The target is an acylphosphatase-like domain-containing protein from Methylobacteriaceae.

Target sequence: MKPTDDSTVETAEIQIRGRIDAEAFREFVSLYSRRLDLQGECELVDVDALTIVVRGRKALVAMLATACSLGPARSMVHDIRISVRPNDPSSLRQQSRAPDSY

Starting nanobody, numbered sequentially along the chain: QVQLQESGGGLVQPGGSLTLSCAASGYIEDIEVFGWFRQAPGKENEGVAAIEVSDGDATYADSVKGRFTISRDNAKDTVYLRMNSLKPEDTAIYYCASMFNLGANNRLKAYWGQGTQVTVSS

Computed backbone of the complex, before any changes:
Amino acid sequence: MKPTDDSTVETAEIQIRGRIDAEAFREFVSLYSRRLDLQGECELVDVDALTIVVRGRKALVAMLATACSLGPARSMVHDIRISVRPNDPSSLRQQSRAPDSY
Amino acid sequence: QVQLQESGGGLVQPGGSLTLSCAASGYIEDIEVFGWFRQAPGKENEGVAAIEVSDGDATYADSVKGRFTISRDNAKDTVYLRMNSLKPEDTAIYYCASMFNLGANNRLKAYWGQGTQVTVSS
Repeated sequence: MKPTDDSTVETAEIQIRGRIDAEAFREFVSLYSRRLDLQGECELVDVDALTIVVRGRKALVAMLATACSLGPARSMVHDIRISVRPNDPSSLRQQSRAPDSY
Repeated sequence: QVQLQESGGGLVQPGGSLTLSCAASGYIEDIEVFGWFRQAPGKENEGVAAIEVSDGDATYADSVKGRFTISRDNAKDTVYLRMNSLKPEDTAIYYCASMFNLGANNRLKAYWGQGTQVTVSS
């Protein structure tokens, strides 16, 4: 545990390709996000591609991304990538990392 | 490649304690995060705890905060999960996993252990 109270909350995009059951993935992400105190939503962007936008602490975001490598039972993930979104207080405020006052 | 092997699972009564170990071997120098996950029968896996290699920063799922502690021993390349105040709902197969980025395109590569059974029952 860190001795300092340095909160690192990030907004990330997890990009998943493979054989995607979108309904199963939405349920998986929703449950995972609730249990890890993450704010996660997913969107099917192609027949074989899904994007998860997730906000939370870096290590917990990494846990969600790692769990997605297995995915829910009716999906098969072939490729997974993660990128951190830029902080943008104007248009992405709800899903962006909150500005650090520090 | 990375190999992960969990151990330490078993049968324990409610309220009891158990410590799981995850031995990491192979090419482990690029691993940034270790995590513990669990899967109960008929349920999807869930994250339990994660630890950042660089500074030892630990995070936990809400359901285990205050009861479980993740830690790491650099000298042995071993990650631990100390579980206290165990409840029947903690019954699951527990998996150790690692993550690191591959190259500039942010491709995620995860390695998983084979799991160890924890059963909390009278």

Nothing here was measured in a lab: every structure and outcome is a computed prediction.

## Mutant 1

In the starting binder, the first parent, CDR1 Gly35 grazes target Met63, CDR2 Gly56 has no lasting contact, and CDR3 Met99 rests on target Ala62. Do G35V, G56Y and M99F weaken the interaction?

Yes, the predicted interaction weakens greatly, and the parent stays. The mutant cannot be placed reliably on the target. Each swap adds bulk, so crowding is plausible, but none can be singled out.

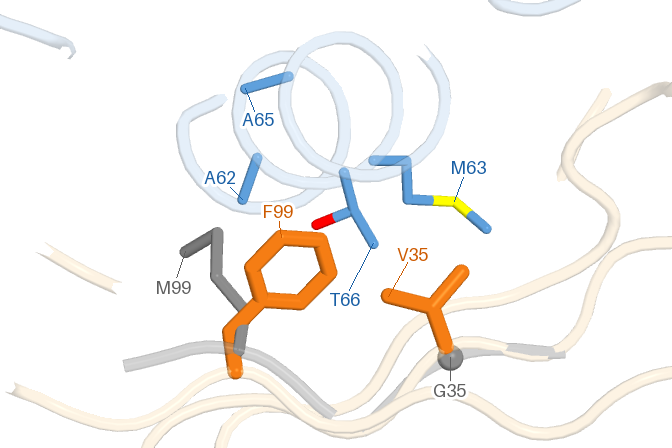
M99F and G35V, overlaid on the parent's pose near target Ala62, Met63, Ala65 and Thr66, with old side chains gray, new ones orange and target residues blue. In every panel, a dashed line is a polar contact in that particular model; the text counts only contacts that most of the models share.

## Mutant 2

In CDR2, Glu52 brushes target Lys58 and Ala59, while binder Asp55 has no steady partner. Is combining E52W with D55Y harmful or helpful?

Very harmful, the prediction suggests, and both are dropped. No dependable pose emerges to explain why, though large aromatic rings may fit poorly where the acids were.

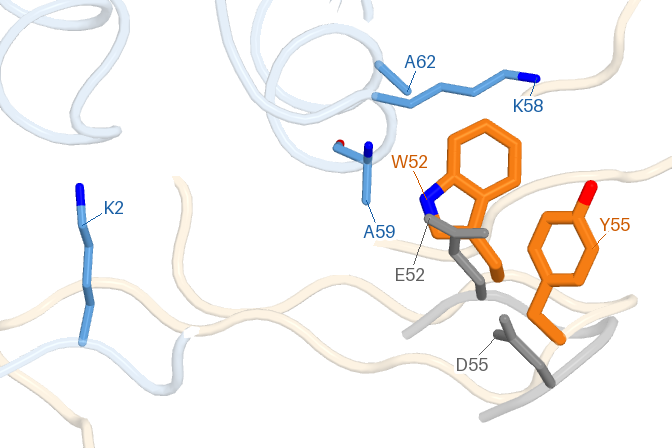
E52W and D55Y beside target Lys2, Lys58, Ala59 and Ala62.

## Mutant 3

Neither Val33 in CDR1 nor Gly103 in CDR3 touches the target consistently. Is binding preserved, improved or reduced following V33Y and G103P?

Predicted binding improves, and this becomes the parent. Tyr33 lies against target Lys58, Ala59 and Ala62, and framework Asn45 now packs against target Tyr32. The new ring probably covers helix surface that valine could not reach. Pro103 finds no partner but may stiffen its loop, so the credit cannot be divided.

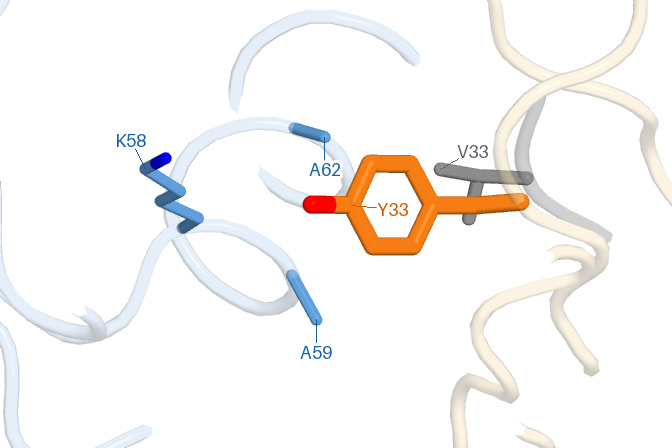
V33Y beside target Lys58, Ala59 and Ala62.

## Mutant 4

Binder Tyr33 covers target Lys58, Ala59 and Ala62. In CDR3, Arg107 forms a salt bridge with target Asp79 and lies against target Arg81, while Leu108 contacts target Ala65 and Ile80, sharing a backbone hydrogen bond with the latter. Should Y33W, R107Y and L108F leave binding intact or change it?

They change predicted binding for the worse, so the parent stays. Trp33 shifts to target Ala62, Met63 and Thr66, Tyr107 loses contact, and Phe108 adds target Ile82 but gives up the backbone bond. Framework packing against target Tyr32 and Arg35 also diminishes, suggesting that the larger rings displace the binder.

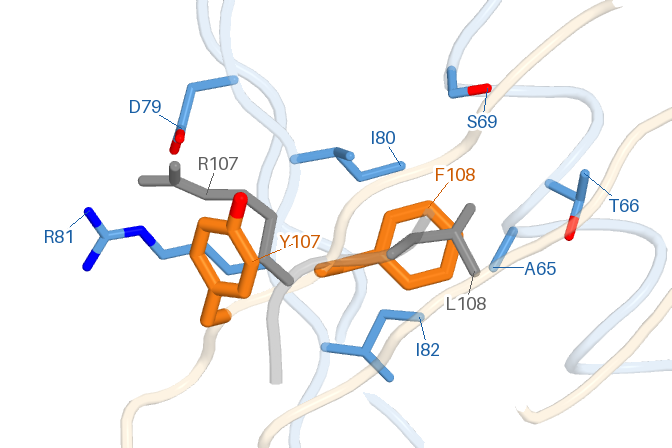
L108F and R107Y near target Ala65, Asp79, Ile80, Arg81 and Ile82.

## Mutant 5

In CDR2, Glu52 now has no steady contact, and Asp57 forms a salt bridge with the target's Arg57. Do E52N and D57R give the target a stronger partner than the parent?

Yes, a stronger predicted partner, and both swaps carry forward. Asn52 hydrogen-bonds to target Asp6, which the new arginine also touches. The old bridge goes, as does binder Tyr33's contact with target Lys58. Removing negative charge near the target's acidic N-terminal stretch may outweigh those losses.

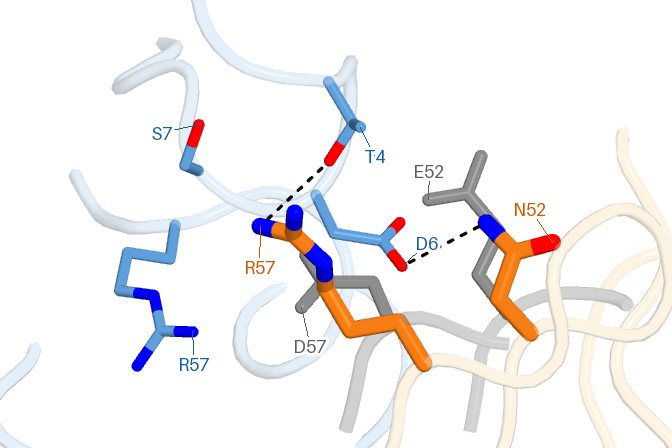
D57R and E52N with target Thr4, Asp6, Ser7 and Arg57.

## Mutant 6

In CDR3, Ser98 skims target Thr66, Arg107 pairs with target Asp79, and Ala110 skims target Thr66 and Ser69. Where does the mutant with S98R, R107K and A110T belong: stronger binder, weaker binder or no change?

Weaker binder, by prediction, and it is set aside. Lys107 keeps the salt bridge and Thr110 meets target Thr66, but Arg98 finds no partner. Binder Asn105 loses its backbone hydrogen bond to target Arg81, and framework Trp112 leaves target Ala67. Extra bulk at the base of CDR3 may shift the loop.

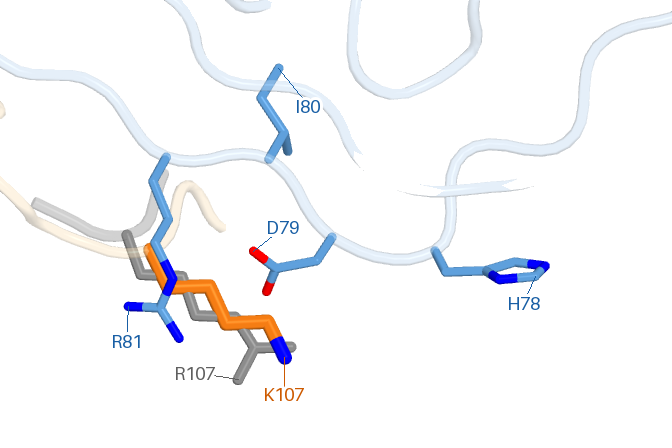
R107K beside target His78, Asp79, Ile80 and Arg81.

## Mutant 7

CDR2 Ala50 sits against target Met63, and binder Arg107 bridges to target Asp79 near the like-charged target Arg81. Do A50G and R107S weaken the interaction?

Yes, the modelled interaction weakens sharply, and neither is kept. With no trustworthy pose, the cause is uncertain: losing the methyl group against methionine, the salt bridge, or both could matter.

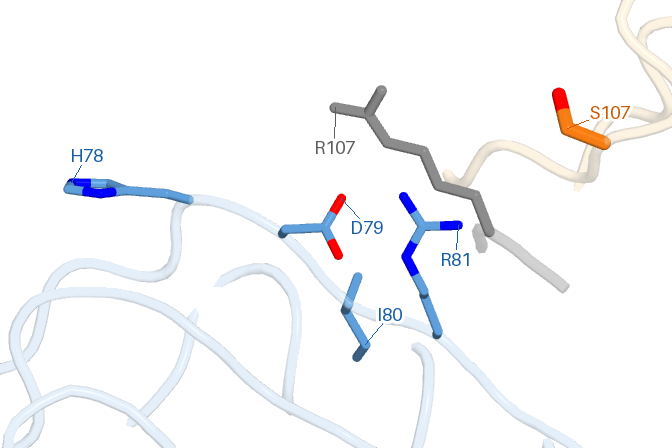
R107S, overlaid on the parent's pose near target His78, Asp79, Ile80 and Arg81.

## Mutant 8

In CDR2, Asp55 lies near the like-charged target Asp6, which binder Arg57 touches. Are D55N and R57Y harmful or helpful?

Neither, apparently: predicted binding is about the same, and the parent stays. Asn55 grazes target Thr4 and Asp6, and Tyr57 takes over the arginine's packing. A positive charge at binder position 57 therefore seems unnecessary.

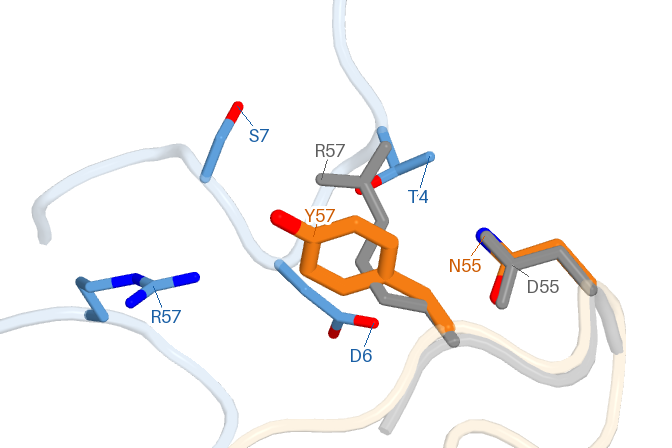
R57Y and D55N with target Thr4, Asp6, Ser7 and Arg57.

## Mutant 9

Binder Tyr33 now hydrogen-bonds to target Asp6 and covers target Ala59 and Ala62, while CDR3 Asn101 brushes target Lys58. Is binding preserved, improved or reduced after Y33N and N101Q?

Predicted binding is greatly reduced, and the parent remains. No reliable pose is found. Asparagine is probably too short to replace the ring's packing, although Gln101 may contribute.

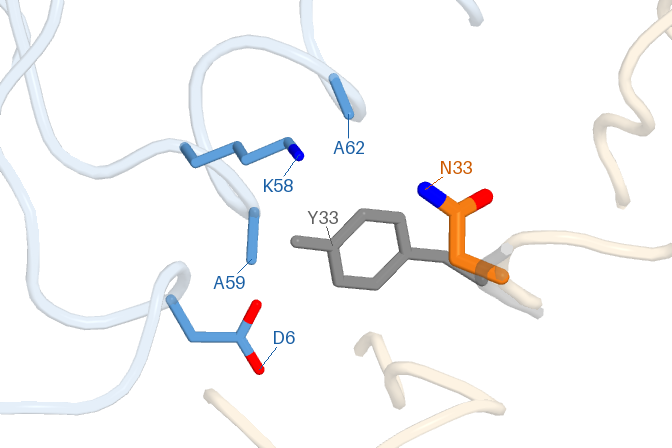
Y33N, overlaid on the parent's pose near target Asp6, Lys58, Ala59 and Ala62.

## Mutant 10

Binder Tyr33 spans target Asp6, Ala59 and Ala62, and CDR3 Ser98 just reaches target Thr66. Should Y33K and S98H leave binding intact or change it?

They change computed binding much for the worse and are discarded. Lys33 retains only target Ala59, His98 still just reaches target Thr66, and binder Asn105 loses its backbone bond to target Arg81. A flexible, charged chain seems a poor substitute for tyrosine's flat ring, though the histidine may share the blame.

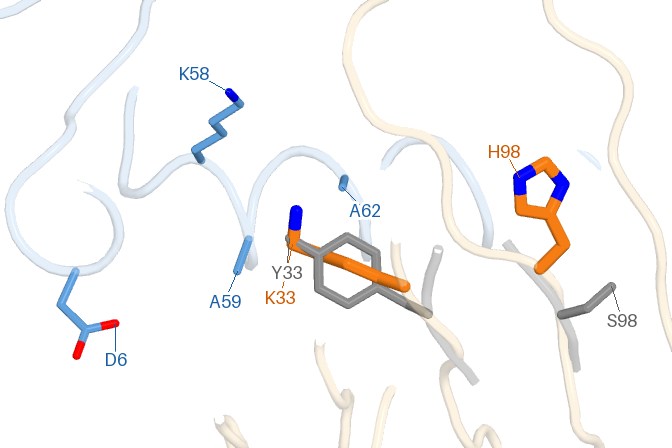
Y33K and S98H, with target Asp6, Lys58, Ala59 and Ala62.

## Mutant 11

CDR2 Thr59 touches target Leu60. In CDR3, Arg107 pairs with target Asp79, and Leu108 packs against target Ala65 and Ile80, bonding to the latter's backbone. Do T59N, R107I and L108Q make a stronger partner?

Yes, a stronger one by prediction, and it becomes the parent. Asn59 contacts target Ala59 as well as Leu60. Ile107 and Gln108 hold no steady contacts, and hydrogen bonds from binder Asn105, Asn106 and Trp112 disappear. However, CDR3 Phe100 now packs against target Ala65 and Thr66, with a backbone hydrogen bond to the latter. The loop seems to rearrange, trading its old grip on the target's strand for a better seat on the helix.

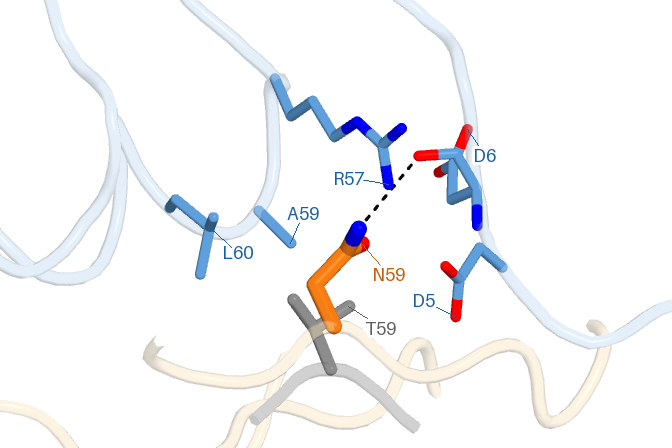
T59N near target Asp5, Asp6, Arg57, Ala59 and Leu60.

## Mutant 12

In CDR2, Ala58 has no regular contact, and Asn59 rests on target Ala59 and Leu60. Do A58H and N59E yield a stronger binder, a weaker binder or no change?

No real change is predicted, so the parent stays. His58 remains unengaged, while Glu59 keeps the packing and adds a salt bridge to target Arg57. Binder Glu32 meanwhile loses its bridge to target Lys58, perhaps cancelling the gain.

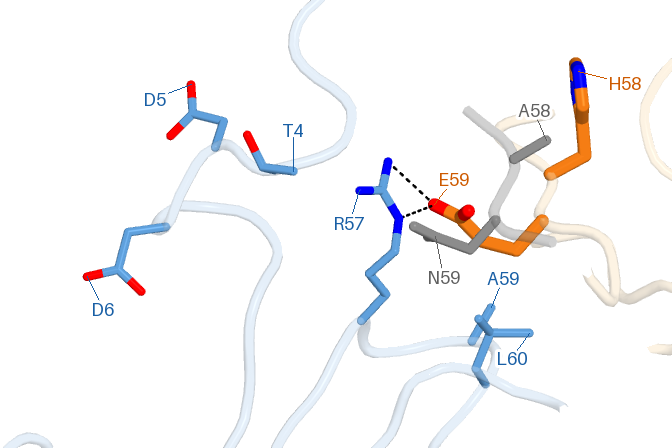
N59E and A58H near target Asp6, Arg57, Ala59 and Leu60.

## Mutant 13

CDR1 Glu32 pairs with target Lys58, CDR2 Asn52 grazes target Asp6, and CDR3 Pro103 now sits on target Val84. Do E32D, N52R and P103A weaken the interaction?

Yes, it is predicted to weaken, and the parent is retained. Asp32 and Ala103 lose those contacts, and Arg52 brings positive charge near target Lys58. Binder Leu102 and Ala104 release target Ile82 as later CDR3 residues engage the strand. Shorter reach, repulsion and a looser loop are all plausible causes.

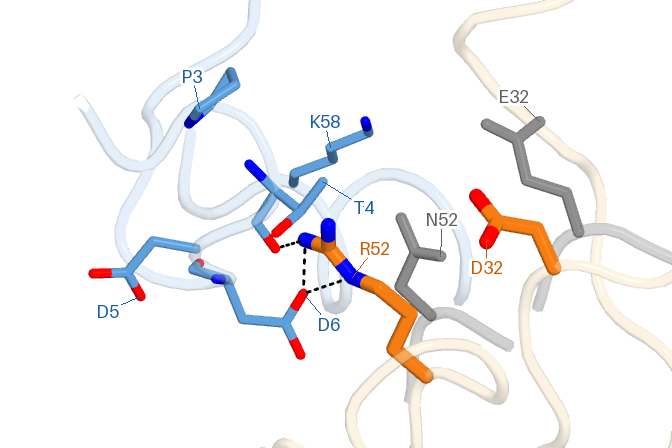
N52R and E32D near target Asp5, Asp6 and Lys58.

## Mutant 14

Binder Arg57 only skims target Pro3, Asp5 and Asp6, and CDR3 Asn106 skims target Asp79, Ile80 and Arg81. Are R57K and N106V harmful or helpful?

Neither, according to the prediction, and the parent stays. Lys57 brushes target Asp6, and Val106 has no steady partner. Both positions appear peripheral in this pose.

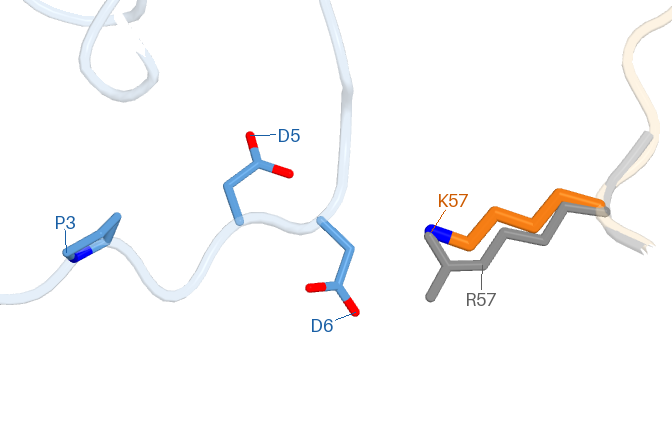
R57K beside target Pro3, Asp5 and Asp6.

## Mutant 15

Binder Arg57 lightly touches the target's N-terminal stretch, while CDR3 Leu102 nestles among target Lys58, Val61, Ala62 and Ile82. Is binding preserved, improved or reduced with R57S and L102M?

Predicted binding is preserved, with no change of parent. Ser57 is unengaged, but Met102 keeps leucine's neighbours, suggesting that either flexible hydrophobic chain suits this site. New contacts from binder Asn106 to target Asp79 and binder Lys109 to target His78 bring no evident gain.

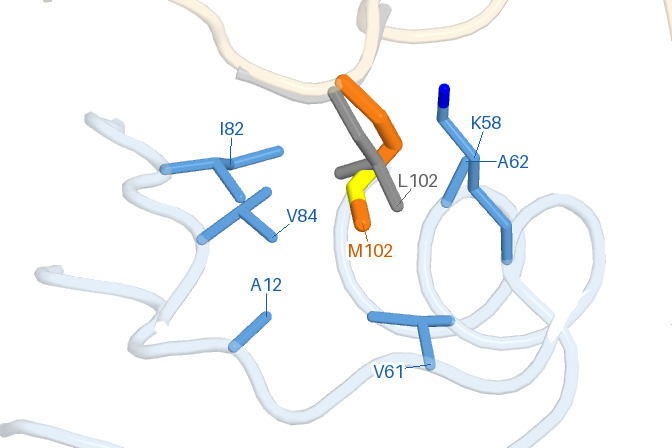
L102M among target Lys58, Val61, Ala62 and Ile82.

## Mutant 16

CDR3 Phe100 contacts target Ala65, Thr66, Ser69, Ile80 and Ile82. Binder Ala104 packs against target Ile82 and bonds to its backbone, while binder Arg57 grazes the target's N-terminal stretch. Should R57G, F100R and A104V leave binding intact or change it?

They change modelled binding for the worse and are dropped. None of the new residues holds a contact, binder Leu102 leaves target Lys58, and binder Pro103 leaves target Val84. Arginine probably suits the largely nonpolar patch between helix and strand poorly, though its effect is not isolated.

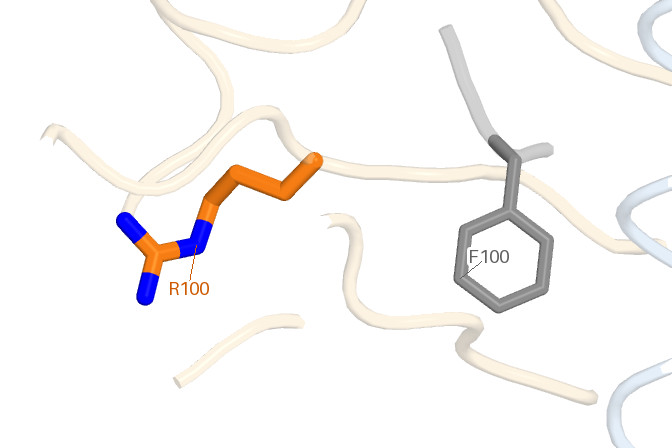
F100R, with the parent overlaid on the mutant's pose and no target residues drawn.

## Mutant 17

Binder Phe100 spans that helix and strand, Ala104 holds target Ile82, and Asn106 brushes target Asp79 through Arg81. Do F100R, A104G and N106G offer the target a stronger partner?

No, a weaker one is predicted, and the parent stays. Arg100 and Gly104 are disengaged, and Gly106 only brushes the strand. Binder Met99 slides from target Ala62 and Met63 to Ala65, while binder Ile107 and Gln108 engage the strand. Losing the phenyl ring is again a likely cause, but both F100R mutants also alter position 104.

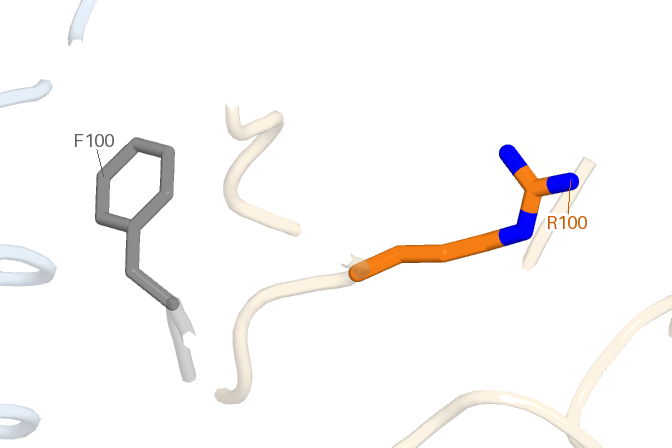
F100R, shown without target residues, with the parent laid onto this mutant's pose.

## Mutant 18

CDR2 Ala58 lacks a steady partner, and CDR3 Asn105 just reaches target Ile80. Do A58F and N105D count as stronger, weaker or no change?

Essentially no change in predicted binding, so neither is kept. Phe58 lies along target Pro3, Thr4 and Asp5, with backbone bonds to target Thr4 and Asp6, while Asp105 remains marginal. Binder Arg57 gains a salt bridge to target Asp6, and binder Asn59 a hydrogen bond to target Asp5. These gains do not explain the flat result; pinning a possibly flexible tail may simply earn little.

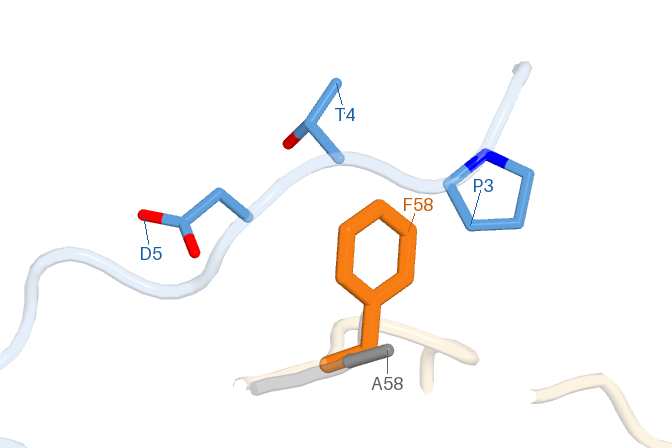
A58F beside target Pro3, Thr4 and Asp5.

## What the target asks of a binder

The best design is mutant 11, predicted to bind far better than the start. It carries V33Y, E52N, D57R, T59N, G103P, R107I and L108Q.

Final sequence: QVQLQESGGGLVQPGGSLTLSCAASGYIEDIEYFGWFRQAPGKENEGVAAINVSDGRANYADSVKGRFTISRDNAKDTVYLRMNSLKPEDTAIYYCASMFNLPANNIQKAYWGQGTQVTVSS

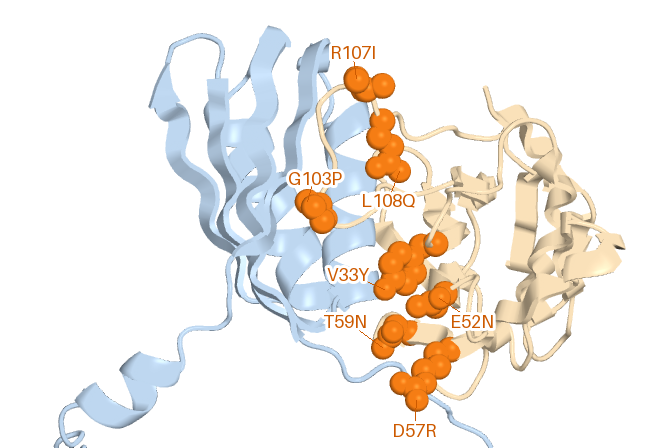
The final complex, with the target pale blue, the binder pale orange and side chains that differ from the start as orange spheres.

Because swaps always come in groups, preferences at single positions are inferences. The predictions favor covering the target's helix from Lys58 to Leu70 and the neighbouring strand. On the binder, that means tyrosine at 33 over target Ala59 and Ala62, methionine at 99, phenylalanine at 100 between helix and strand, and leucine or methionine at 102. Binder Pro103 and Ala104 hold the strand at target Val84 and Ile82.

Around this core, the predictions favor glutamate at binder position 32, long enough to reach target Lys58, and a small neutral residue such as asparagine at 52. The unvaried framework contributes too, through Phe37 and Trp112 on the helix and Glu44 to Gly47 around target Phe28, Tyr32 and Arg35. Binder positions 57 and 58 tolerate varied side chains, and the salt bridge from 107 is dispensable when CDR3 finds another seat.

The predictions disfavor mutants that replace binder Tyr33, put a charge at 100, or bring large side chains to 52 or 98.